# Designing a minibinder for D-glycero-alpha-D-manno-heptose-1,7-bisphosphate 7-phosphatase

The target, from Microbacteriaceae: MTCSEGPQVPWCLFLDRDGVINRRIVGDYVRSWEDFEFVEGAVEAIAKLSVIAPKIVVITNQQGVGKELMTAEDLDIIHGLMTSAIAEAGGRVDAILSCTHLAASKCDCRKPSPGLAIQWLSQNLEVDPSMSVMAGDSDSDIVMARNLASAVGGCEAVAIGKDIGVDADFSYDSLEMMASDLAWASGRV

The starting binder and first template: SEEEIKKLLEERDAFFAFLFEQLKKAVEEAGGDIEKIKKAIKKYLNTKKFFSNLFQRMYKRLSQ

Backbone model:
Amino acid sequence: MTCSEGPQVPWCLFLDRDGVINRRIVGDYVRSWEDFEFVEGAVEAIAKLSVIAPKIVVITNQQGVGKELMTAEDLDIIHGLMTSAIAEAGGRVDAILSCTHLAASKCDCRKPSPGLAIQWLSQNLEVDPSMSVMAGDSDSDIVMARNLASAVGGCEAVAIGKDIGVDADFSYDSLEMMASDLAWASGRV
Amino acid sequence: SEEEIKKLLEERDAFFAFLFEQLKKAVEEAGGDIEKIKKAIKKYLNTKKFFSNLFQRMYKRLSQ
Repeated sequence: MTCSEGPQVPWCLFLDRDGVINRRIVGDYVRSWEDFEFVEGAVEAIAKLSVIAPKIVVITNQQGVGKELMTAEDLDIIHGLMTSAIAEAGGRVDAILSCTHLAASKCDCRKPSPGLAIQWLSQNLEVDPSMSVMAGDSDSDIVMARNLASAVGGCEAVAIGKDIGVDADFSYDSLEMMASDLAWASGRV
Repeated sequence: SEEEIKKLLEERDAFFAFLFEQLKKAVEEAGGDIEKIKKAIKKYLNTKKFFSNLFQRMYKRLSQ
């Protein structure tokens, strides 16, 4: 029996968390699971994208930890519950990469630096680093994609939503819309 | 290697043939509705471009 699969190329989908998977809280951080609310359609979207993308890796800036507004353990609990809910719907998140530093620290991991992606790609050579895709809802996500492209030879920038003021390679109103468009790749039987 | 490139091009061709079949199905399901047809074509072109970019990068890597 042959299952539906996406193309036989070893690409990686990097996803922003806040504003893409879960709703942003204006002026604040998601500090606990009670604050975490999935964007409408996001869980189903990740399930669809899981059929198409060989790897789905969340990259997220979580300055709330650096500001001591929440602990690293609090963040781990949120991410565990998030991935469990996605798994119950048939989806998959292969890794979650978080920068917990203050923006002022000028670390090598906070987006738009591509440092978390570079490190993960160097440890996961079953995917081709130059076939990266980064989808996010803010300018820092698009700039991160450009920085990653310079470092590894390629990265498509995907804008999610309406609040991005820089050029991206592709744009969708939501992760659900991106997944719906790309789902045609999953029907090969 | 030349063998790897040949396999990649065969996979690319098969994938885009499959994607075109999805377009044909969507057009048939539209039943002449022009707005549905335009939406299907746009989805096809965007999806084709997305994966064409991925195949092109793989091709460049294997050609080095």

All structures and binding effects here are computed and would need confirming by experiment.

## Ala14Tyr

Q: With Ala14Tyr in the binder, is the complex predicted to be more or less stable?

A: About equally stable. On the binder's first helix, Ala14 only grazes target Arg188, while the larger tyrosine rests against target Pro7. Binder Phe51 loses its own contact with that proline, so the gains and losses may cancel. The template stays.

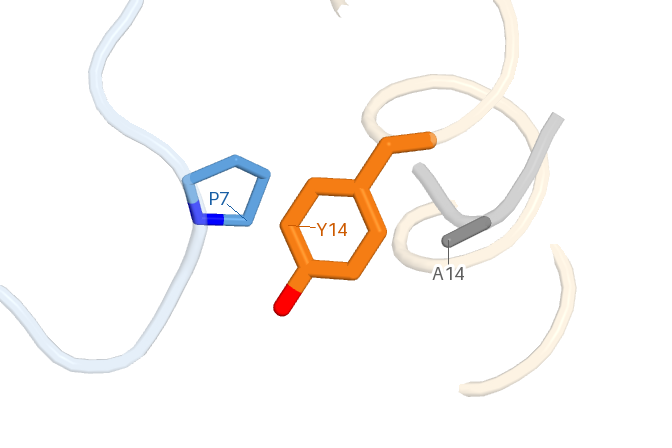
Ala14Tyr beside target Pro7, with the old side chain gray, the new one orange and target residues blue. Each close-up shows one of several predicted models, with close polar atoms joined by dashes; the discussion ignores those that don't recur across predictions.

## Phe50Ser

Q: Is Phe50Ser a stronger or weaker binder than the template in the model?

A: Much weaker. Phe50, on the second helix, nestles among the target's Trp11, Val133, Phe170, Met178 and Leu182. A small, polar serine probably leaves this hydrophobic pocket unfilled, and the variant cannot be placed reliably.

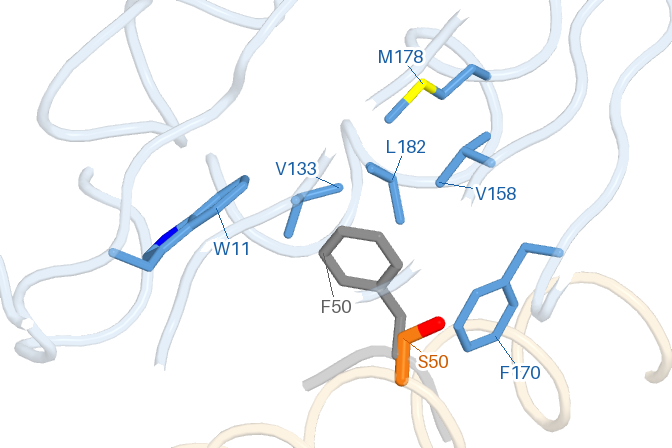
Phe50Ser laid onto the template's pose, near target Trp11, Val133, Phe170 and Leu182.

## Phe51Trp/Leu54Ile/Arg61Glu

Q: Is Phe51Trp/Leu54Ile/Arg61Glu expected to weaken or strengthen the association?

A: Weaken it greatly. Binder Phe51 and Leu54 both lean on target Trp11, and Arg61 forms a salt bridge with target Asp128. Reshaping the hydrophobic pair could spoil their fit, and glutamate could repel the aspartate. No convincing pose emerges, and the effects cannot be separated.

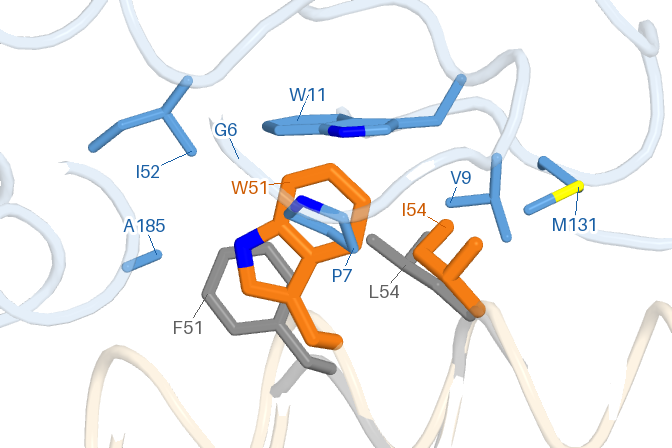
Phe51Trp and Leu54Ile laid onto the template's pose, near target Pro7, Trp11 and Met131.

## Arg57Thr

Q: Should Arg57Thr count as a predicted gain-of-binding variant?

A: No, binding is neutral. Binder Arg57 touches target Gly154 and pairs with Glu156. The short threonine gives up both and packs against target Met131, which suggests this salt bridge is replaceable. The template keeps its arginine.

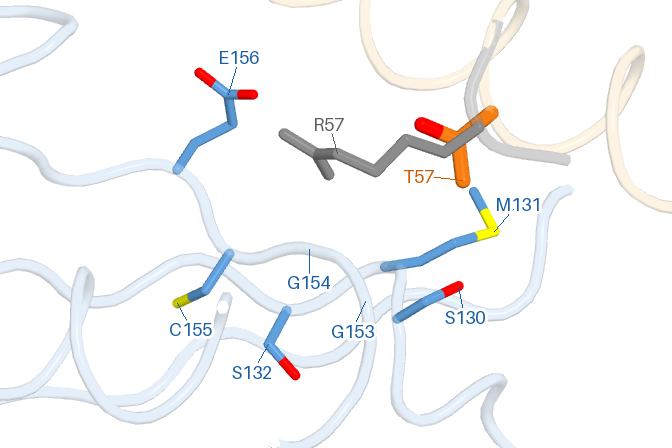
Arg57Thr with target Met131, Gly154 and Glu156.

## Ala14Asn/Phe18Arg/Phe51Glu

Q: Would Ala14Asn/Phe18Arg/Phe51Glu be an affinity-maturing change, going by the prediction?

A: No, it erodes affinity severely, leaving no dependable pose. Binder Phe51 normally sits against the target's nonpolar Pro7, Trp11 and Ala185, a poor home for an acid. Replacing Phe18 also puts a positive charge where a ring met target Arg188. Either could hurt, and Ala14Asn's share is unknown.

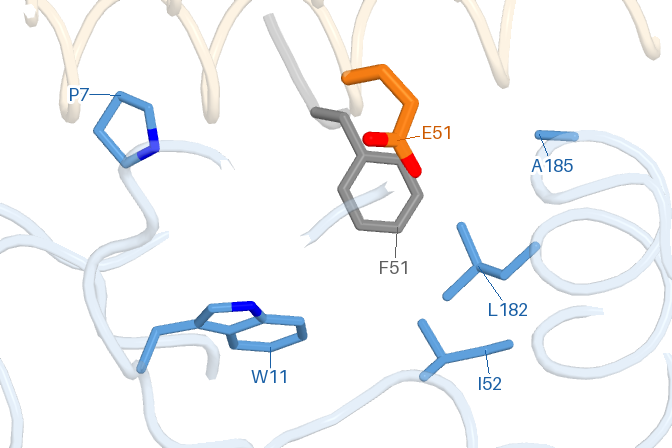
Phe51Glu with target Pro7, Trp11, Leu182 and Ala185.

## Leu23Glu/Tyr44Val/Leu54Glu

Q: Is Leu23Glu/Tyr44Val/Leu54Glu predicted to be worse at binding than the template?

A: Yes, far worse. From opposite helices, binder Leu23 and Tyr44 both contact target Trp184, while Leu54 covers target Trp11 and Met131. Adding acids and removing a ring plausibly disrupts packing around both tryptophans, though the model gives no firm arrangement to inspect.

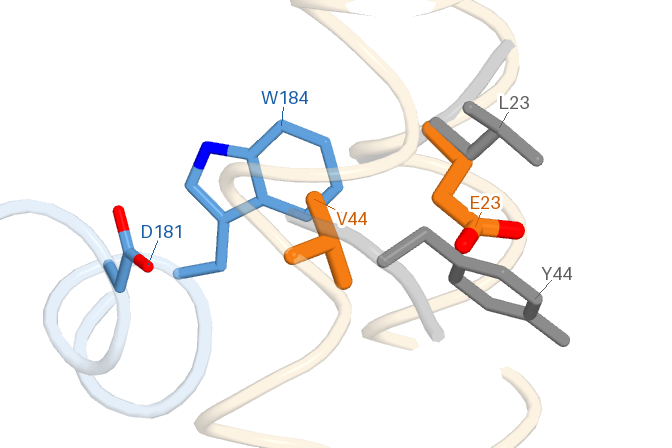
Leu23Glu and Tyr44Val laid onto the template's pose, beside target Asp181 and Trp184.

## Phe18Glu/Leu23Phe/Arg57Lys

Q: If the binder carries Phe18Glu/Leu23Phe/Arg57Lys, is the modelled complex more or less stable?

A: Less stable, with an uncertain pose. The binder loses the ring lying on target Gly187 and Arg188, and gains bulk beside target Trp184. Lysine retains the positive charge near target Glu156. Since even threonine is tolerated at 57, the first-helix changes are the likelier culprits.

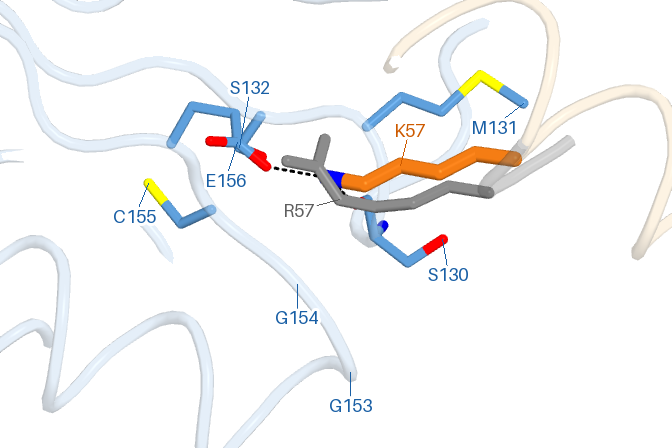
Arg57Lys with target Ser130, Gly154 and Glu156.

## Phe18Glu/Lys43Phe/Phe50Glu

Q: Does Phe18Glu/Lys43Phe/Phe50Glu come out as a stronger or weaker binder in the prediction?

A: Far weaker, without a credible pose. Burying an acid in place of binder Phe50 could be enough to explain this. However, the Phe18 ring also goes, and phenylalanine cannot make Lys43's hydrogen bond to the backbone of target Ser180.

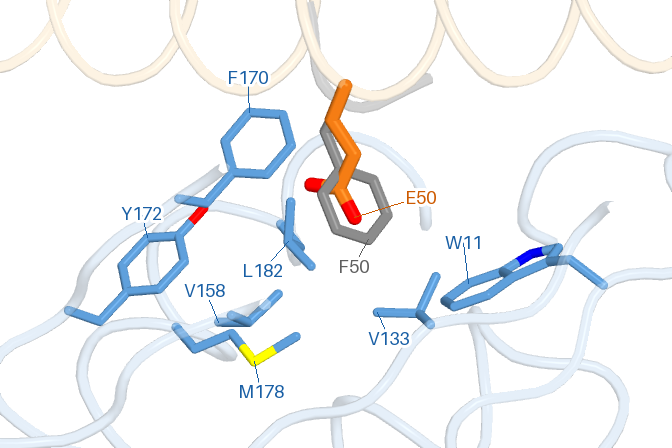
Phe50Glu laid onto the template's pose, among target Trp11, Val133, Phe170 and Leu182.

## Phe50Tyr

Q: In the model, does Phe50Tyr weaken or strengthen the association?

A: It weakens it sharply, and the binder's position becomes unclear. Tyrosine adds only a hydroxyl, but the pocket around target Trp11, Val133 and Leu182 may offer it neither room nor a hydrogen-bond partner. Together with serine and glutamate, this suggests the site rejects polar groups.

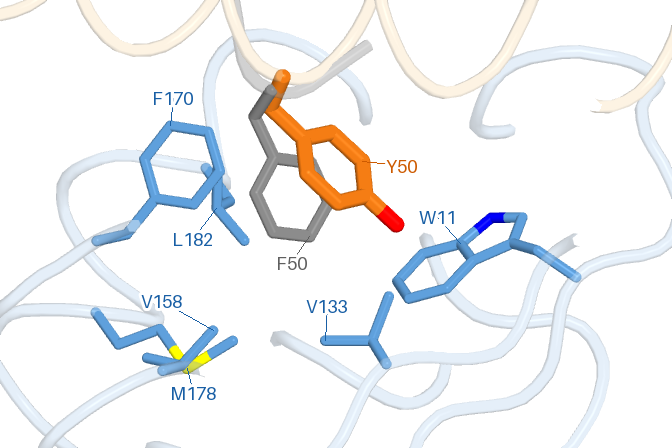
Phe50Tyr laid onto the template's pose, facing target Trp11, Val133, Met178 and Leu182.

## Asn53Arg

Q: Should Asn53Arg be considered a gain-of-binding variant, as computed?

A: Yes, it gains binding. Asn53, on the binder's second helix, hydrogen-bonds to target Glu156. Arginine forms salt bridges with both Glu156 and Asp169 and lies against target Phe170. Its length and charge seem well matched to this acidic rim of the hydrophobic pocket. This candidate becomes the template.

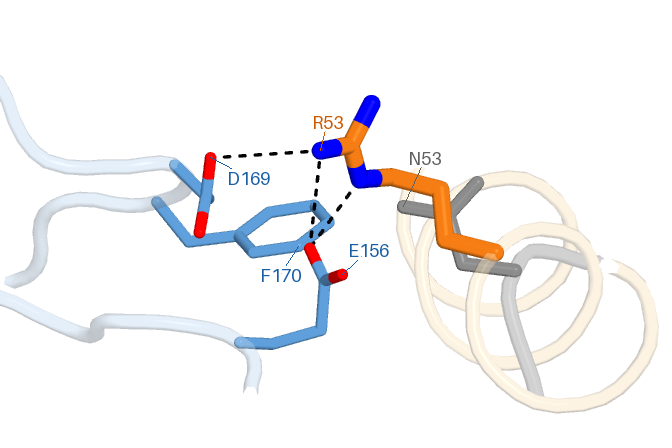
Asn53Arg with target Glu156, Asp169 and Phe170.

## Ala14Ser/Lys43Arg/Thr47Val

Q: Is Ala14Ser/Lys43Arg/Thr47Val expected to mature affinity?

A: Yes, it does. Where Ala14 touched target Pro7, serine hydrogen-bonds to target Arg188. Arg43 trades lysine's hydrogen bond to target Ser180 for a salt bridge with Asp181, staying against Trp184. Val47 packs on that aspartate, replacing threonine's bond to its backbone. Binder Glu11 also picks up a salt bridge to Arg188. The new polar pairings may explain the gain, but no change can be credited alone. All three enter the template.

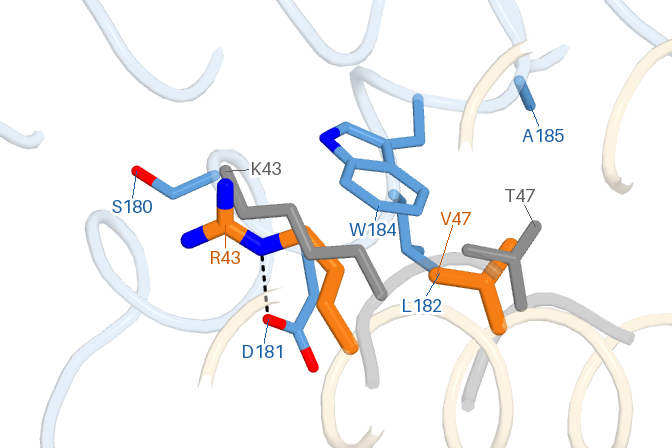
Lys43Arg and Thr47Val with target Ser180, Asp181 and Trp184.

## Glu11Val

Q: Is Glu11Val worse at binding than the template, according to the model?

A: No, they're comparable. Binder Glu11 bonds to the backbone of target Gln8 and pairs with Arg188, whereas valine merely brushes the Pro7 to Val9 loop. New contacts elsewhere, such as binder Phe15 on target Val9, may compensate. The template retains Glu11.

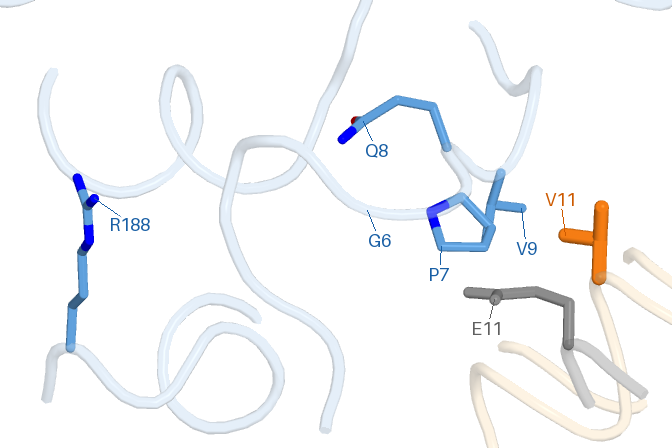
Glu11Val near target Pro7, Gln8, Val9 and Arg188.

## Phe55Leu

Q: Would Phe55Leu make the computed complex more or less stable?

A: Less stable. Binder Phe55 spans target Pro7 and Val9, but leucine reaches only the valine. Binder Glu11, Ser14 and Phe18 also lose their contacts with target Arg188. The broad ring may help seat the binder against this loop, so it stays.

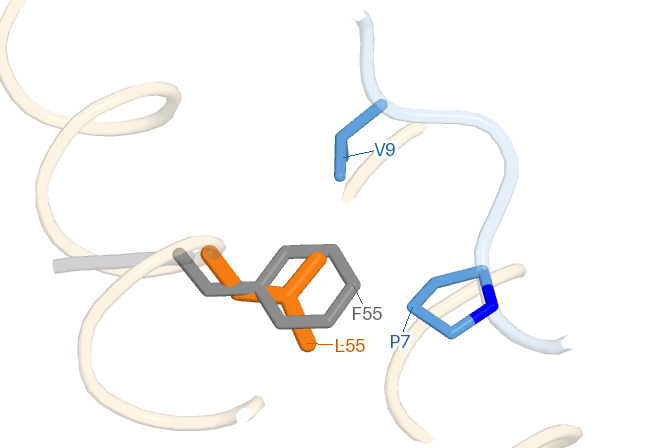
Phe55Leu beside target Pro7 and Val9.

## Phe51Ile

Q: Is Phe51Ile predicted to be a stronger or weaker binder than the template?

A: Much weaker, with no well-defined pose. Isoleucine is hydrophobic, but it is smaller and branches near the backbone. It probably cannot reproduce the flat ring's fit against target Pro7, Trp11 and Ala185.

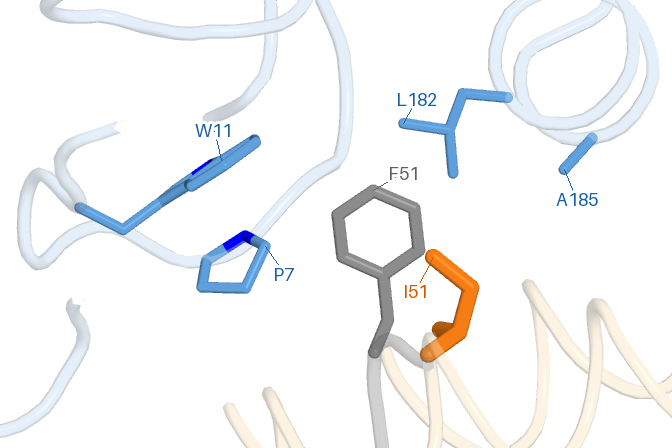
Phe51Ile with target Pro7, Trp11, Leu182 and Ala185.

## Phe51Val

Q: Does Phe51Val weaken or strengthen the modelled association?

A: It weakens it drastically, again leaving the pose unresolved. Valine has even less reach toward target Pro7 and Trp11, and is less suited to a helix. The larger tryptophan also fares badly, albeit alongside other changes, so phenylalanine's particular shape may be what matters.

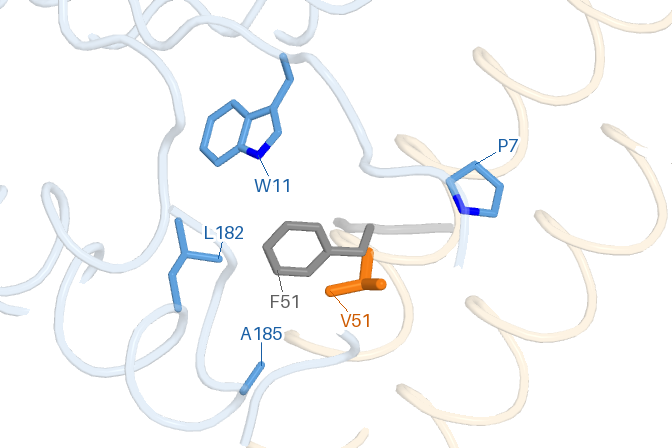
Phe51Val facing target Pro7, Trp11, Leu182 and Ala185.

## Leu8Tyr/Phe55Lys/Arg57Gln

Q: Should Leu8Tyr/Phe55Lys/Arg57Gln count as gain-of-binding in the prediction?

A: No, it loses a great deal of binding. Binder Leu8 hardly meets the target, while Tyr8 reaches its Pro7. Lys55 gives up the ring's packing on target Pro7 and Val9. Gln57 swaps the salt bridge with target Glu156 for a hydrogen bond to Ser130. Given the single changes at 55 and 57, losing Phe55 is the leading suspect.

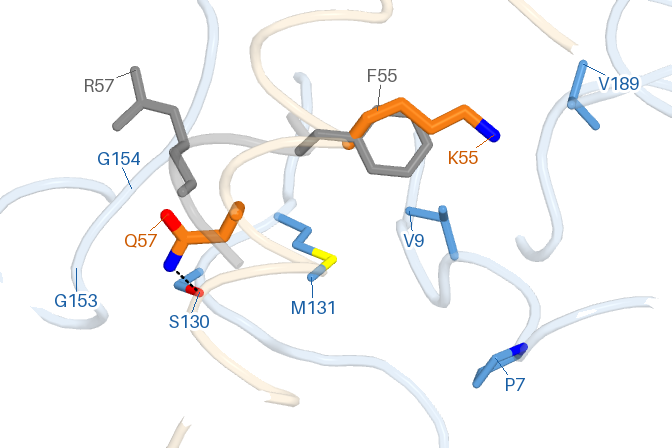
Phe55Lys and Arg57Gln with target Pro7, Val9, Ser130 and Met131.

## Met58Arg

Q: Would Met58Arg be considered affinity-maturing in the model?

A: Yes, it matures affinity. Binder Met58 rests on target Pro10 and Met131. Arginine keeps those contacts and adds a salt bridge to target Asp128. Its long stem apparently stands in for methionine while its charged tip reaches the acid. The change is carried forward.

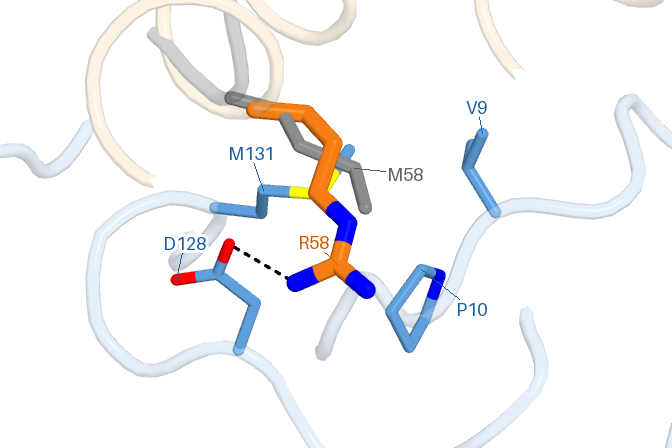
Met58Arg with target Pro10, Asp128 and Met131.

## The final design

The best design combines Ala14Ser/Lys43Arg/Thr47Val/Asn53Arg/Met58Arg. It is predicted to bind far better than the starting binder, with a confidently modelled interface.

Its sequence: SEEEIKKLLEERDSFFAFLFEQLKKAVEEAGGDIEKIKKAIKRYLNVKKFFSRLFQRRYKRLSQ

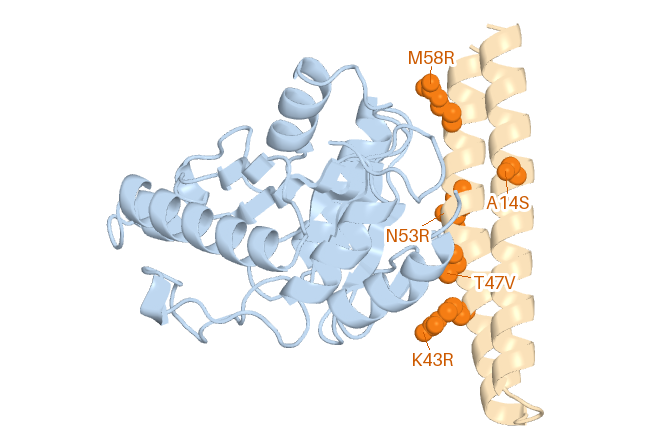
The whole final complex, with the target pale blue, the binder pale orange and the changed side chains as orange spheres.

## What this target wants

The predictions favor a hydrophobic center built on the binder's second helix. Phe50 fills the pocket by target Trp11, Val133 and Phe170, Phe51 sits between Pro7, Trp11 and Ala185, and Phe55 covers Pro7 and Val9. Binder Leu54 adds packing on target Trp11, while Leu19, Leu23 and Tyr44 gather around target Trp184, though none of these is tested alone.

Around that center, the predictions favor long, positive side chains facing the target's acids: Arg53 for Glu156 and Asp169, and Arg58 for Asp128. Arg43 at target Asp181 fits the pattern, but is supported only together with Ser14 and Val47. Binder positions 11, 14 and 57 each tolerate a quite different residue, so not every polar contact appears essential.

The changes to avoid, on these predictions, are polar groups at binder position 50, even an added hydroxyl, and smaller aliphatic replacements for Phe51 or Phe55. Acids in place of hydrophobic contact residues also look risky, since every candidate carrying one is predicted to lose binding.